# Shaping an antibody against a DUF305 protein

The target is a DUF305 domain-containing protein from Methylobacteriaceae.

Target sequence (residues named without a prefix): MQMSGSRGVPAGADYNESDADFMMRMVPHHRMAVSMAASAYSNAKNPFVRDFALKIFAAQKAEIENMERWLMARGLKPASSM

Starting antibody Fv (heavy chain H: and light chain L:, each numbered sequentially): VH: QVQLVQSGAEVKKPGSSVKVSCKASGGSISLDFISWVRQAPGQGLEWMGWIFLSLGKANYAQKFQGRVIITADESSNTAYMELNSLKSEDTAVYYCAKLDALPDPSDSNGNTFALDIWGQGTMVTVSS VL: DIVLTQTPLSLPVSLGDQASISCRSSQSLLESYGNTNLHWYLQKPGQSPKLLIYKISNRASGVPDRFSGSGSGTDFTLKISRVEAEDLGVYFCSQHSIPRPGTFGAGTKLELK

The predicted pose of the binder on its target:
Amino acid sequence: MQMSGSRGVPAGADYNESDADFMMRMVPHHRMAVSMAASAYSNAKNPFVRDFALKIFAAQKAEIENMERWLMARGLKPASSM
Amino acid sequence: QVQLVQSGAEVKKPGSSVKVSCKASGGSISLDFISWVRQAPGQGLEWMGWIFLSLGKANYAQKFQGRVIITADESSNTAYMELNSLKSEDTAVYYCAKLDALPDPSDSNGNTFALDIWGQGTMVTVSS
Amino acid sequence: DIVLTQTPLSLPVSLGDQASISCRSSQSLLESYGNTNLHWYLQKPGQSPKLLIYKISNRASGVPDRFSGSGSGTDFTLKISRVEAEDLGVYFCSQHSIPRPGTFGAGTKLELK
């Protein structure tokens, strides 16, 4: 199929194709990081790594929720993969 | 708001097994830790283990290692706990709970995990 | 394993009293970056436990400000400034960092005299 560009964006929208592409593709990126952080938290020996993993887990999970809300409000869905 | 709904009460004989389900509604728990905690009648709480749904790998308290199997079905948004070789001392209410990373507003490095959302509990009675 | 010892195990009160519940850990809960994973739960009769206080002193959503938590290292306290009927039940402290999985105190039953 065809190109992306602004043609897929409704007229008068508060976003463009670049905004949509970033938000849609960043979600699966963050999902991978959250999963890695969960594994690290569960198995880490080193306290810095464990605390760092918890920080990454919490922050990026909140960012996923924010990005998914932004997408849903505009009739968009996260990409299936990166 | 996520809600955790558990399967119904069970009466079991010694030596048998029980499998309790914990289904989430109101949101996905694919990227969440689900813990299992039990409470014998008139007793305190025991943390049994946990699973991160999308990874599917469980962690167990040493006391329960070898008798408990914690699993997940991400597609049905459900976690499971199976306890084998039941004894009368396994009579308890079994809870699932979501282990949430909660920020400390006064300490940017202070995130912690706590059991924020709990299922309603499943009574398992083991009697001969 | 980290053992959490709660005192008292039973705390009879009148409505309006101040209540204080102690939780002592067998080893320090202070981690390298100042993080202390000490939490409090309230279980009302016939209900599941509910998160009350997390990381020593942070009230969970919807928890009234008459609840406060304090402490450090091995000694922690939950206080209720004015007990109300809805506060009756069993209070548990918990920790979940080292060792894994976490552990709970035996509970303190807050009940009417």
């Amino acid at each position: 199929m065809q190109m992306s560009g602004s043609r897929g964006v409704p007229a008068g929208a508060d976003y463009n194709e670049s905004d949509a592409d970033f938000m849609m593709r960043m979600v699966p990126h963050h999902r991978m990081a959250v999963s890695m952080a969960a594994s690290a938290y569960s198995n880490a020996k080193n306290p810095f790594v464990r605390d760092f993993a918890l920080k990454i887990f919490a922050a990026q999970k909140a960012e996923i929720e924010n990005m998914e809300r932004w997408l849903m409000a505009r009739g968009l869905k996260p990409a299936s993969s990166m | 708001q996520v809600q955790l709904v558990q399967s119904g009460a069970e009466v079991k004989k010694p030596g048998s097994s029980v499998k309790v389900s914990c289904k989430a509604s109101g949101g996905s728990i694919s990227l969440d830790f689900i813990s299992w905690v039990r409470q014998a009648p008139g007793q305190g709480l025991e943390w049994m283990g946990w699973i991160f749904l999308s990874l599917g790998k469980a962690n167990y308290a040493q006391k329960f290692q070898g008798r408990v199997i914690i699993t997940a079905d991400e597609s049905s948004n459900t976690a499971y706990m199976e306890l084998n070789s039941l004894k009368s001392e396994d009579t308890a209410v079994y809870y699932c709970a979501k282990l949430d990373a909660l920020p400390d507003p006064s300490d940017s490095n202070g995130n912690t995990f706590a059991l924020d959302i709990w299922g309603q509990g499943t009574m398992v009675t083991v009697s001969s | 394993d980290i053992v959490l010892t709660q005192t008292p195990l039973s705390l009879p009160v009148s409505l309006g009293d101040q209540a204080s519940i102690s939780c002592r850990s067998s080893q320090s809960l202070l981690e390298s970056y100042g993080n202390t994973n000490l939490h409090w739960y309230l279980q009302k009769p016939g209900q599941s436990p509910k998160l009350l206080i997390y990381k020593i002193s942070n009230r969970a959503s919807g928890v009234p400000d008459r609840f406060s938590g304090s402490g450090s290292g091995t000694d922690f306290t939950l206080k209720i400034s004015r007990v109300e009927a809805e506060d009756l039940g069993v209070y548990f402290c918990s920790q979940h960092s080292i060792p894994r999985p976490g552990t709970f105190g035996a509970g303190t039953k807050l009940e009417l005299k």

All structures and outcomes here are computed predictions, untested by experiment.

## The first and second heavy loops and nearby light residues

Problem: H:L31 lies against R31 and V34, and its backbone hydrogen-bonds to K61. How does H:L31N compare with the starting design, our first reference?

Solution: It is predicted to bind far worse, and no reliable pose emerges. Asparagine is probably too short and polar to replace leucine's packing.

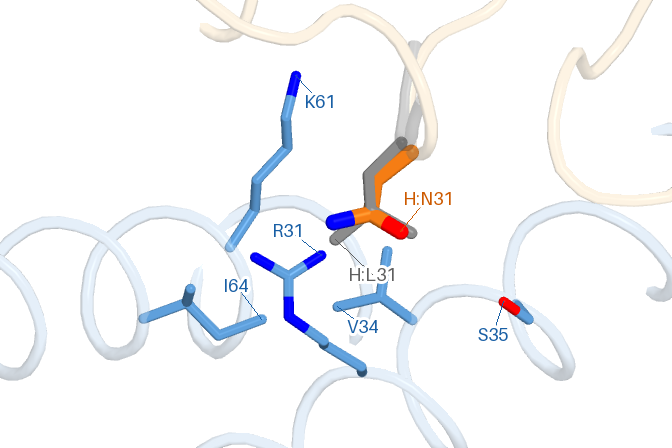
H:L31N is overlaid on the reference pose near R31, V34 and K61, with the old side chain gray, the new one orange and target residues blue. Here and below, any dashes link polar atoms that lie close in one sampled model; the discussion ignores those that don't recur across predictions.

Problem: H:L31W enlarges the same residue beside R31 and V34, while L:H96Y replaces a histidine that grazes Y41. What does the pair do?

Solution: The design ranks worse. Tryptophan keeps R31 and K61 but loses V34, and the tyrosine still only grazes Y41. The bulky ring may fit poorly, though contacts also shift elsewhere and neither change is isolated.

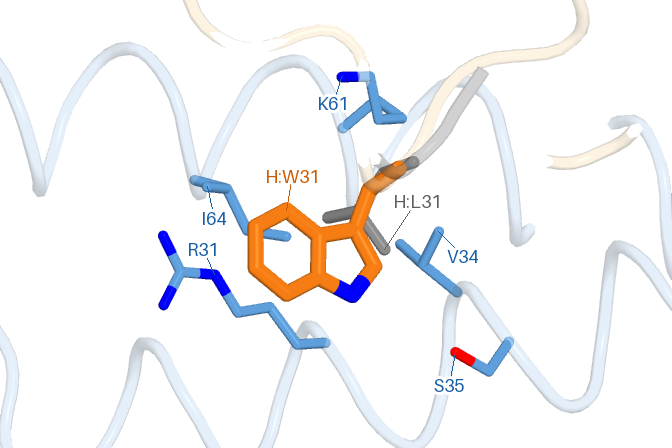
H:L31W is shown with R31, V34 and K61.

Problem: H:F52 rests on S35, A38 and F57. What follows from H:F52R?

Solution: The change is computed to be highly unfavorable, leaving the binding arrangement uncertain. It likely forces a charge into a largely nonpolar contact.

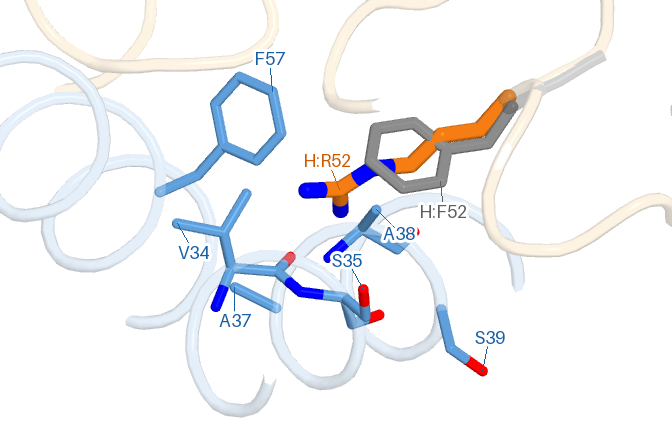
H:F52R is overlaid on the reference pose near S35, A38 and F57.

Problem: H:S54 only just reaches S35. How does H:S54N fare?

Solution: It is predicted to bind better and becomes the reference. Asparagine hydrogen-bonds to S35, probably because its longer side chain spans a gap that serine leaves.

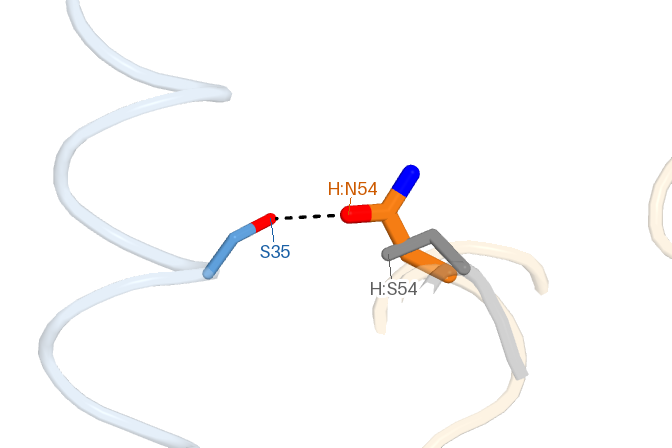
H:S54N is shown beside S35.

Problem: H:F33 contacts A38 and F57, and L:N35 hydrogen-bonds to D51. What happens with H:F33Y and L:N35D?

Solution: Together they are predicted to impair binding. Tyrosine adds hydrogen bonds to S42 and the A38 backbone, but aspartate puts a negative charge beside D51. Repulsion may outweigh the new bonds, although tyrosine could carry its own cost.

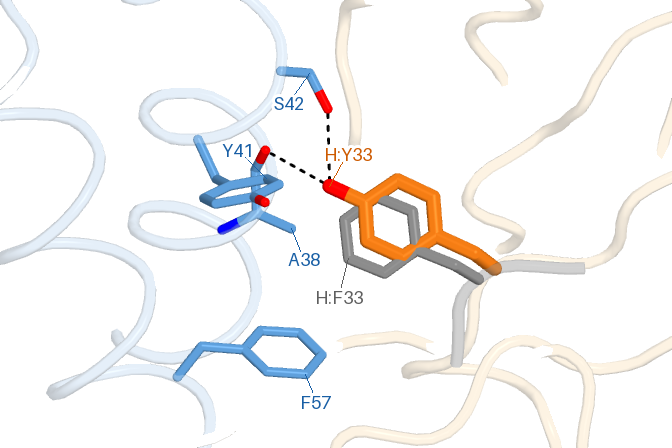
H:F33Y is shown among A38, S42 and F57.

Problem: L:N35L replaces the same partner of D51, and H:K98N alters a residue with no stable target contact. Where does this design rank?

Solution: It ranks worse. Leucine touches D51 but cannot hydrogen-bond through its side chain, and H:N98 makes no lasting contact. Depriving D51 of a polar partner is a plausible cause, though either change could contribute.

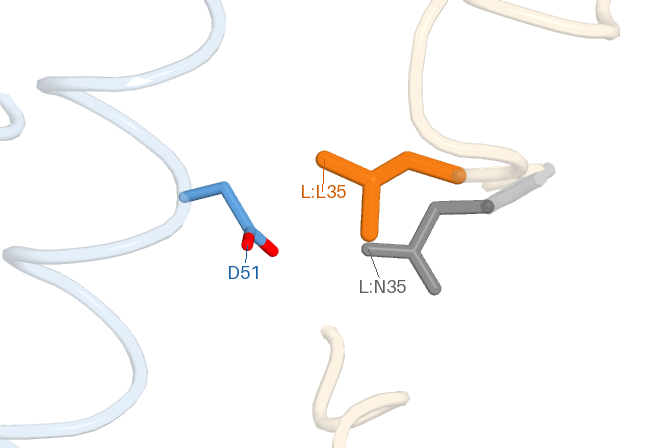
L:N35L is shown beside D51.

Problem: H:L31S shortens the residue on R31 and V34, while H:F52Y adds a hydroxyl to the ring on S35, A38 and F57. What is the effect?

Solution: The design is predicted to bind much worse and cannot be placed with confidence. Both changes add polarity where nonpolar packing seems preferred, and their shares cannot be separated.

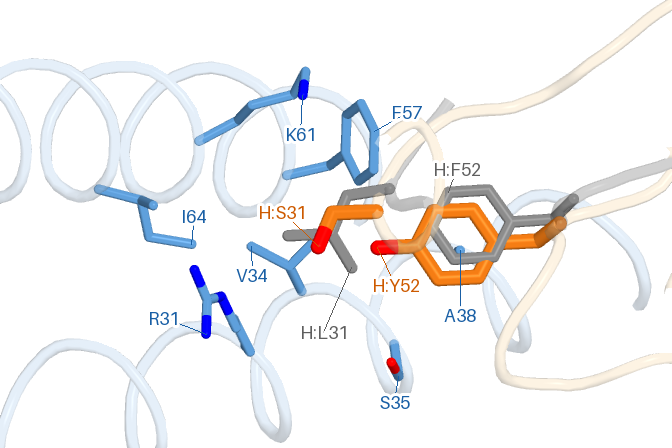
H:F52Y and H:L31S are shown with R31, V34, A38 and F57.

Problem: Glutamine is polar but longer than asparagine or serine. How does H:L31Q compare with leucine against R31 and V34?

Solution: It ranks worse. Glutamine preserves leucine's contacts and adds hydrogen bonds to S35 and the R31 backbone. Its length may explain the milder loss than with asparagine, while the new bonds may not repay the cost of removing water from an amide.

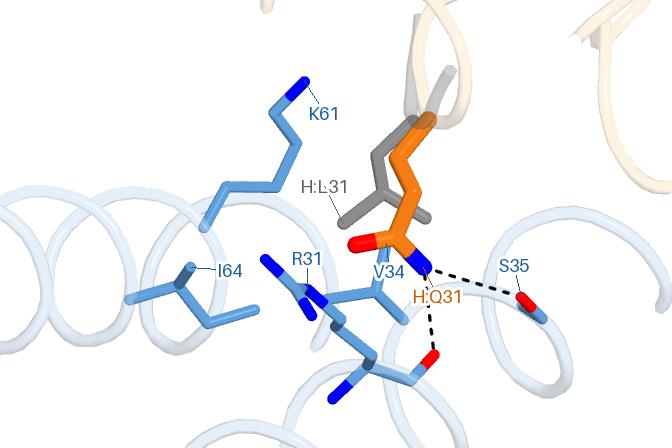
H:L31Q is shown with R31, V34 and S35.

Problem: H:D32 forms a salt bridge with K61, and H:F52 covers S35, A38 and F57. What do H:D32A and H:F52I do together?

Solution: They are predicted to impair binding severely, with no dependable pose. Alanine cannot form the salt bridge and isoleucine lacks the flat ring, so either loss could be responsible.

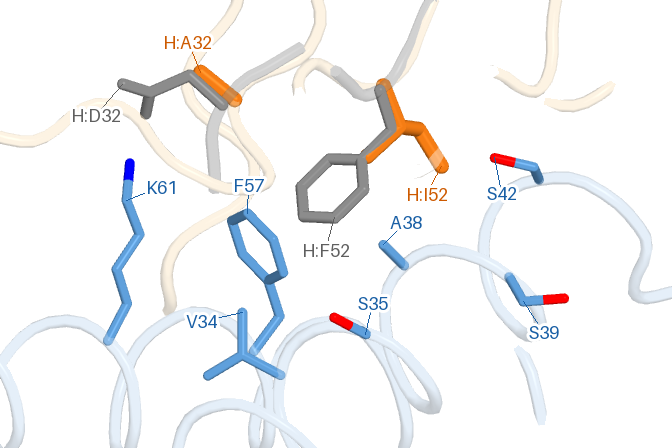
H:F52I and H:D32A are overlaid on the reference pose near A38, F57 and K61.

Problem: H:F33L exchanges the ring on A38 and F57 for a branched hydrophobic side chain. How does it fare?

Solution: It ranks far worse, and its placement is uncertain. Hydrophobicity alone appears insufficient here, suggesting that the ring's size and shape matter.

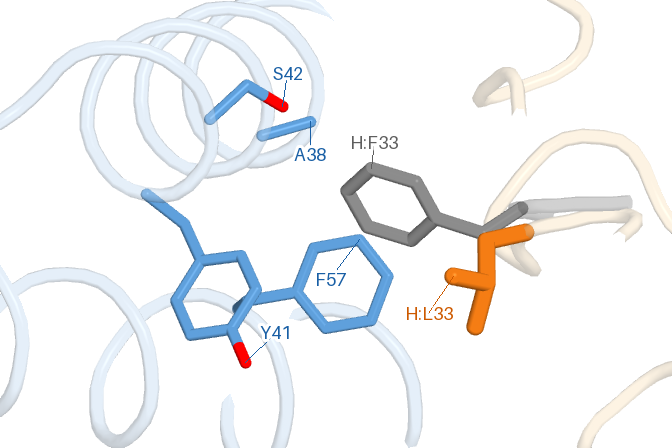
H:F33L is overlaid on the reference pose near A38 and F57.

## The third heavy loop and the light chain

Problem: H:A101 sits against F57 and A58, and L:S32 against P47. What comes of H:A101G with L:S32G?

Solution: The pair is computed to be strongly unfavorable, and no trustworthy pose results. Glycine removes small packing surfaces and may loosen both loops, but neither change is tested alone.

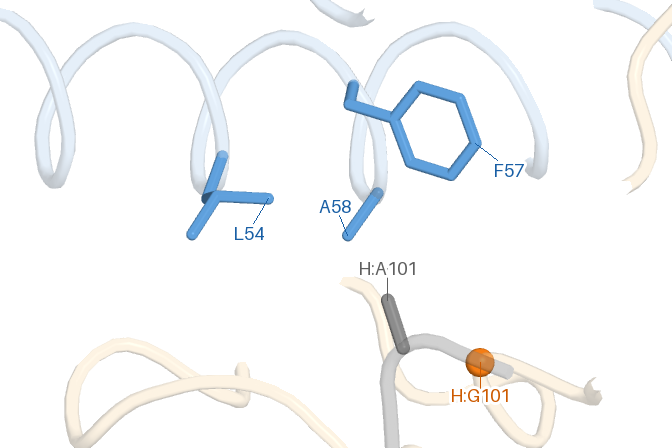
H:A101G is shown with L54, F57 and A58.

Problem: L:Y33 lies across P47, F48 and D51, while L:P99 touches S42. How does a design with L:Y33D and L:P99Q compare?

Solution: It is predicted to bind far worse. Glutamine contacts Y41 and R50, hydrogen-bonding to R50 and the Y41 backbone, and L:S32 also bonds to R50. Aspartate, however, gives up the ring's packing and sits near the negative D51, which probably outweighs those gains.

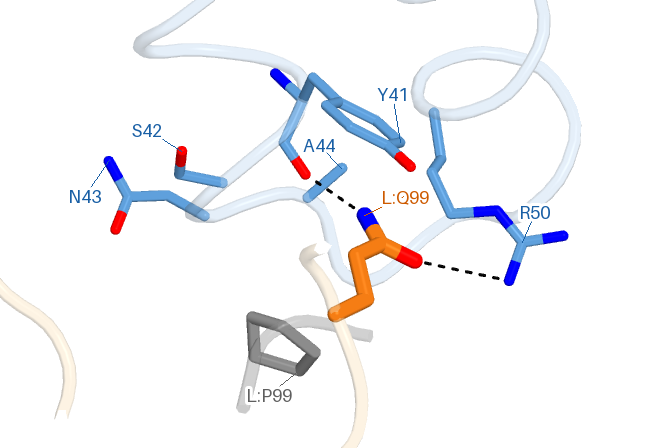
L:P99Q is shown with Y41, S42 and R50.

Problem: Neither L:N37 in the first light loop nor L:A60 in the second touches the target consistently. What do L:N37P and L:A60F do?

Solution: They are predicted to improve binding, and both join the reference. Neither new residue makes a steady target contact, so the contacts do not explain the gain.

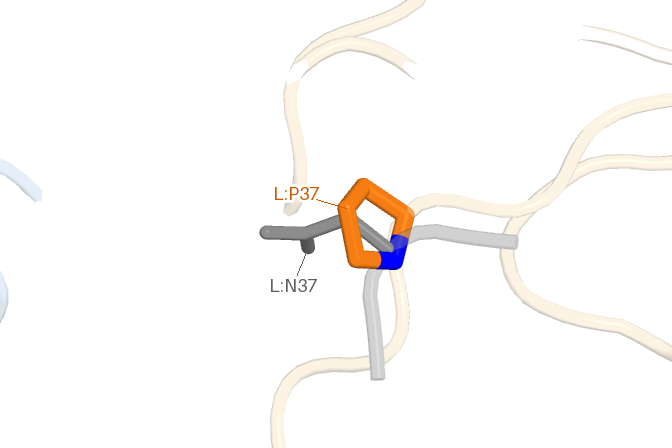
L:N37P is shown with no target residue close enough to draw.

Problem: H:N109, in the third heavy loop, leans on K55. Where does H:N109G rank?

Solution: It ranks about the same, so the reference keeps asparagine. Glycine scarcely reaches K55, and L:Y33 loses its contact with P47, suggesting that neither contact contributes much.

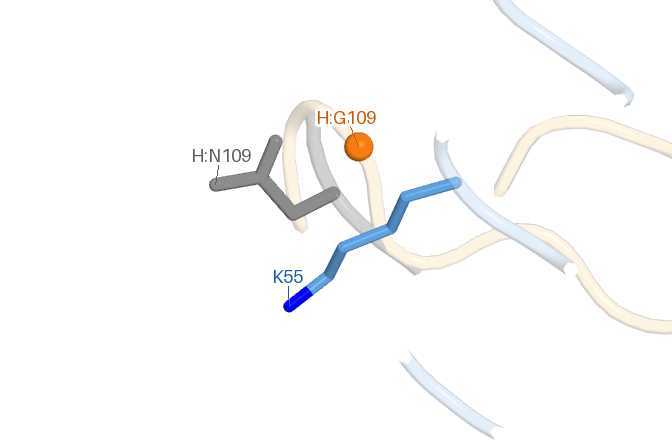
H:N109G is shown beside K55.

## The heavy loops along the helix from R31 to S42

Problem: In the second heavy loop, H:K57 has no persistent target contact and H:N59 brushes S42. What follows from H:K57M with H:N59K?

Solution: The design ranks better and becomes the reference. Methionine settles against S39 and S42, while H:K59 makes no steady contact. Among other shifts, framework residue H:E74 gains a salt bridge to R31 and L:E31 loses one to R50. The methionine's packing may help, but the gain belongs to the pair.

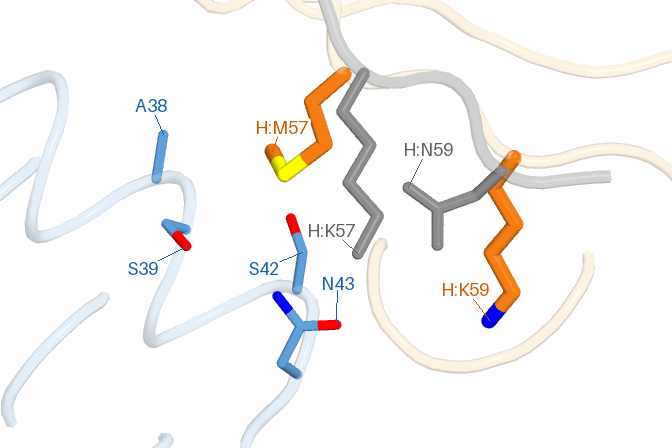
H:K57M and H:N59K are shown near S39, S42 and N43.

Problem: H:L31 packs against the positive R31 and against V34, and H:N54 hydrogen-bonds to S35. How do H:L31E and H:N54V fare?

Solution: They are predicted to impair binding greatly. Glutamate keeps the packing and forms a salt bridge to R31, but R31 loses its bonds to H:S30 and H:E74. Valine also gives up the S35 hydrogen bond. The new bridge apparently cannot make up for these losses.

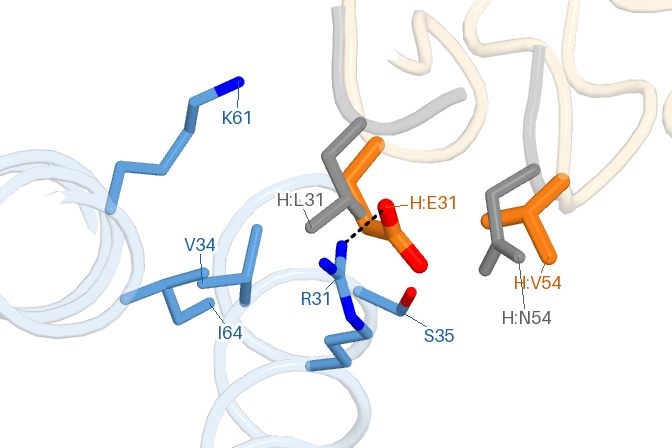
H:L31E and H:N54V are shown with R31, V34 and S35.

Problem: H:F33M puts a flexible side chain in place of the ring on A38 and F57. What is the outcome?

Solution: The change is computed to be very unfavorable. Methionine keeps A38 but loses F57, and L:P99 loses Y41. Together with the leucine result, this suggests that an aromatic ring against F57 is important.

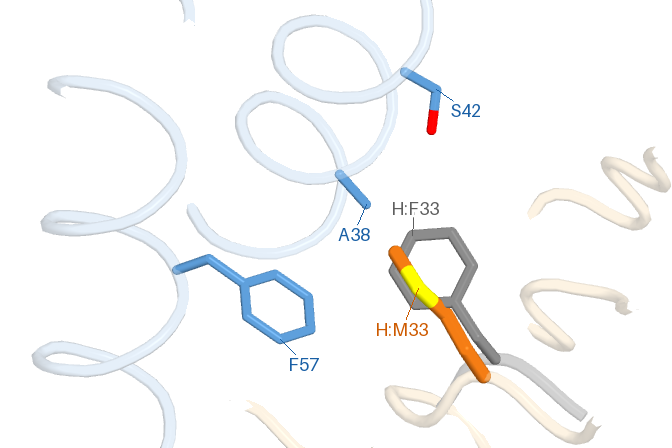
H:F33M is shown with A38, S42 and F57.

Problem: H:F33Y again modifies the ring on A38 and F57, now alongside H:L55M, which replaces a leucine touching S35. How does this combination compare?

Solution: It is predicted to bind worse. Tyrosine keeps both contacts and hydrogen-bonds to S42 and the A38 backbone, while methionine reaches S35 and S39. These added contacts do not explain the loss. Burying the hydroxyl may be costly in both tyrosine designs, but neither isolates it.

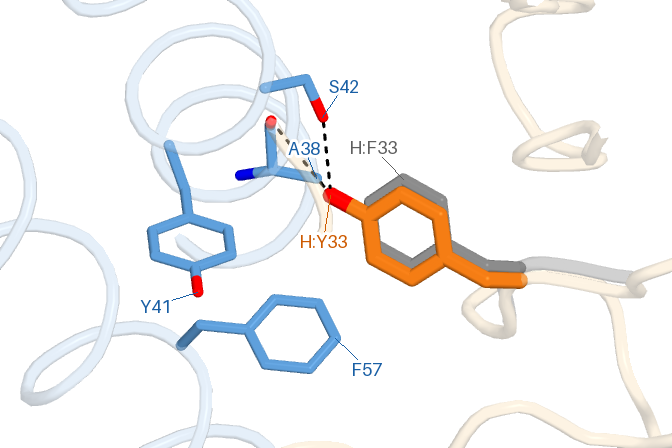
H:F33Y is shown with A38, S42 and F57.

## The whole interface

The best design carries H:S54N, H:K57M, H:N59K, L:N37P and L:A60F. It is predicted to bind far better than the start, with a confidently modelled interface.

Its sequence is: VH: QVQLVQSGAEVKKPGSSVKVSCKASGGSISLDFISWVRQAPGQGLEWMGWIFLNLGMAKYAQKFQGRVIITADESSNTAYMELNSLKSEDTAVYYCAKLDALPDPSDSNGNTFALDIWGQGTMVTVSS VL: DIVLTQTPLSLPVSLGDQASISCRSSQSLLESYGNTPLHWYLQKPGQSPKLLIYKISNRFSGVPDRFSGSGSGTDFTLKISRVEAEDLGVYFCSQHSIPRPGTFGAGTKLELK

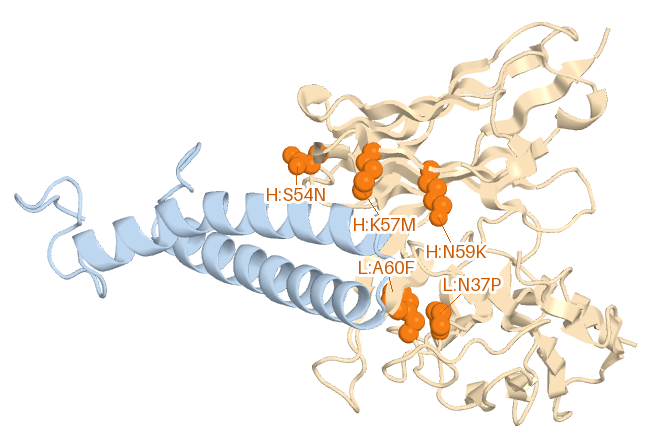
The final complex shows the target in pale blue, the binder in pale orange and side chains that differ from the start as orange spheres.

The predictions favor a nonpolar core on the target's helices: phenylalanines at H:33 and H:52 against A38 and F57, and leucine at H:31 against R31 and V34. H:A101 and the unvaried H:F113 also meet F57, while L:Y33 covers F48 and D51.

Around that core, they favor well-matched polar partners, most clearly H:N54 for S35. Support for H:D32 opposite K61, a neutral amide at L:35 near D51 and methionine at H:57 along S39 and S42 comes only from paired changes, as does the unexplained benefit of L:P37 with L:F60.

The predictions argue against removing the core's rings, putting polar or charged side chains at H:31 or H:52, and placing acids beside D51. Extra hydrogen bonds or salt bridges do not by themselves improve a design's rank, so the safer course is to add contacts at the edges while preserving the core.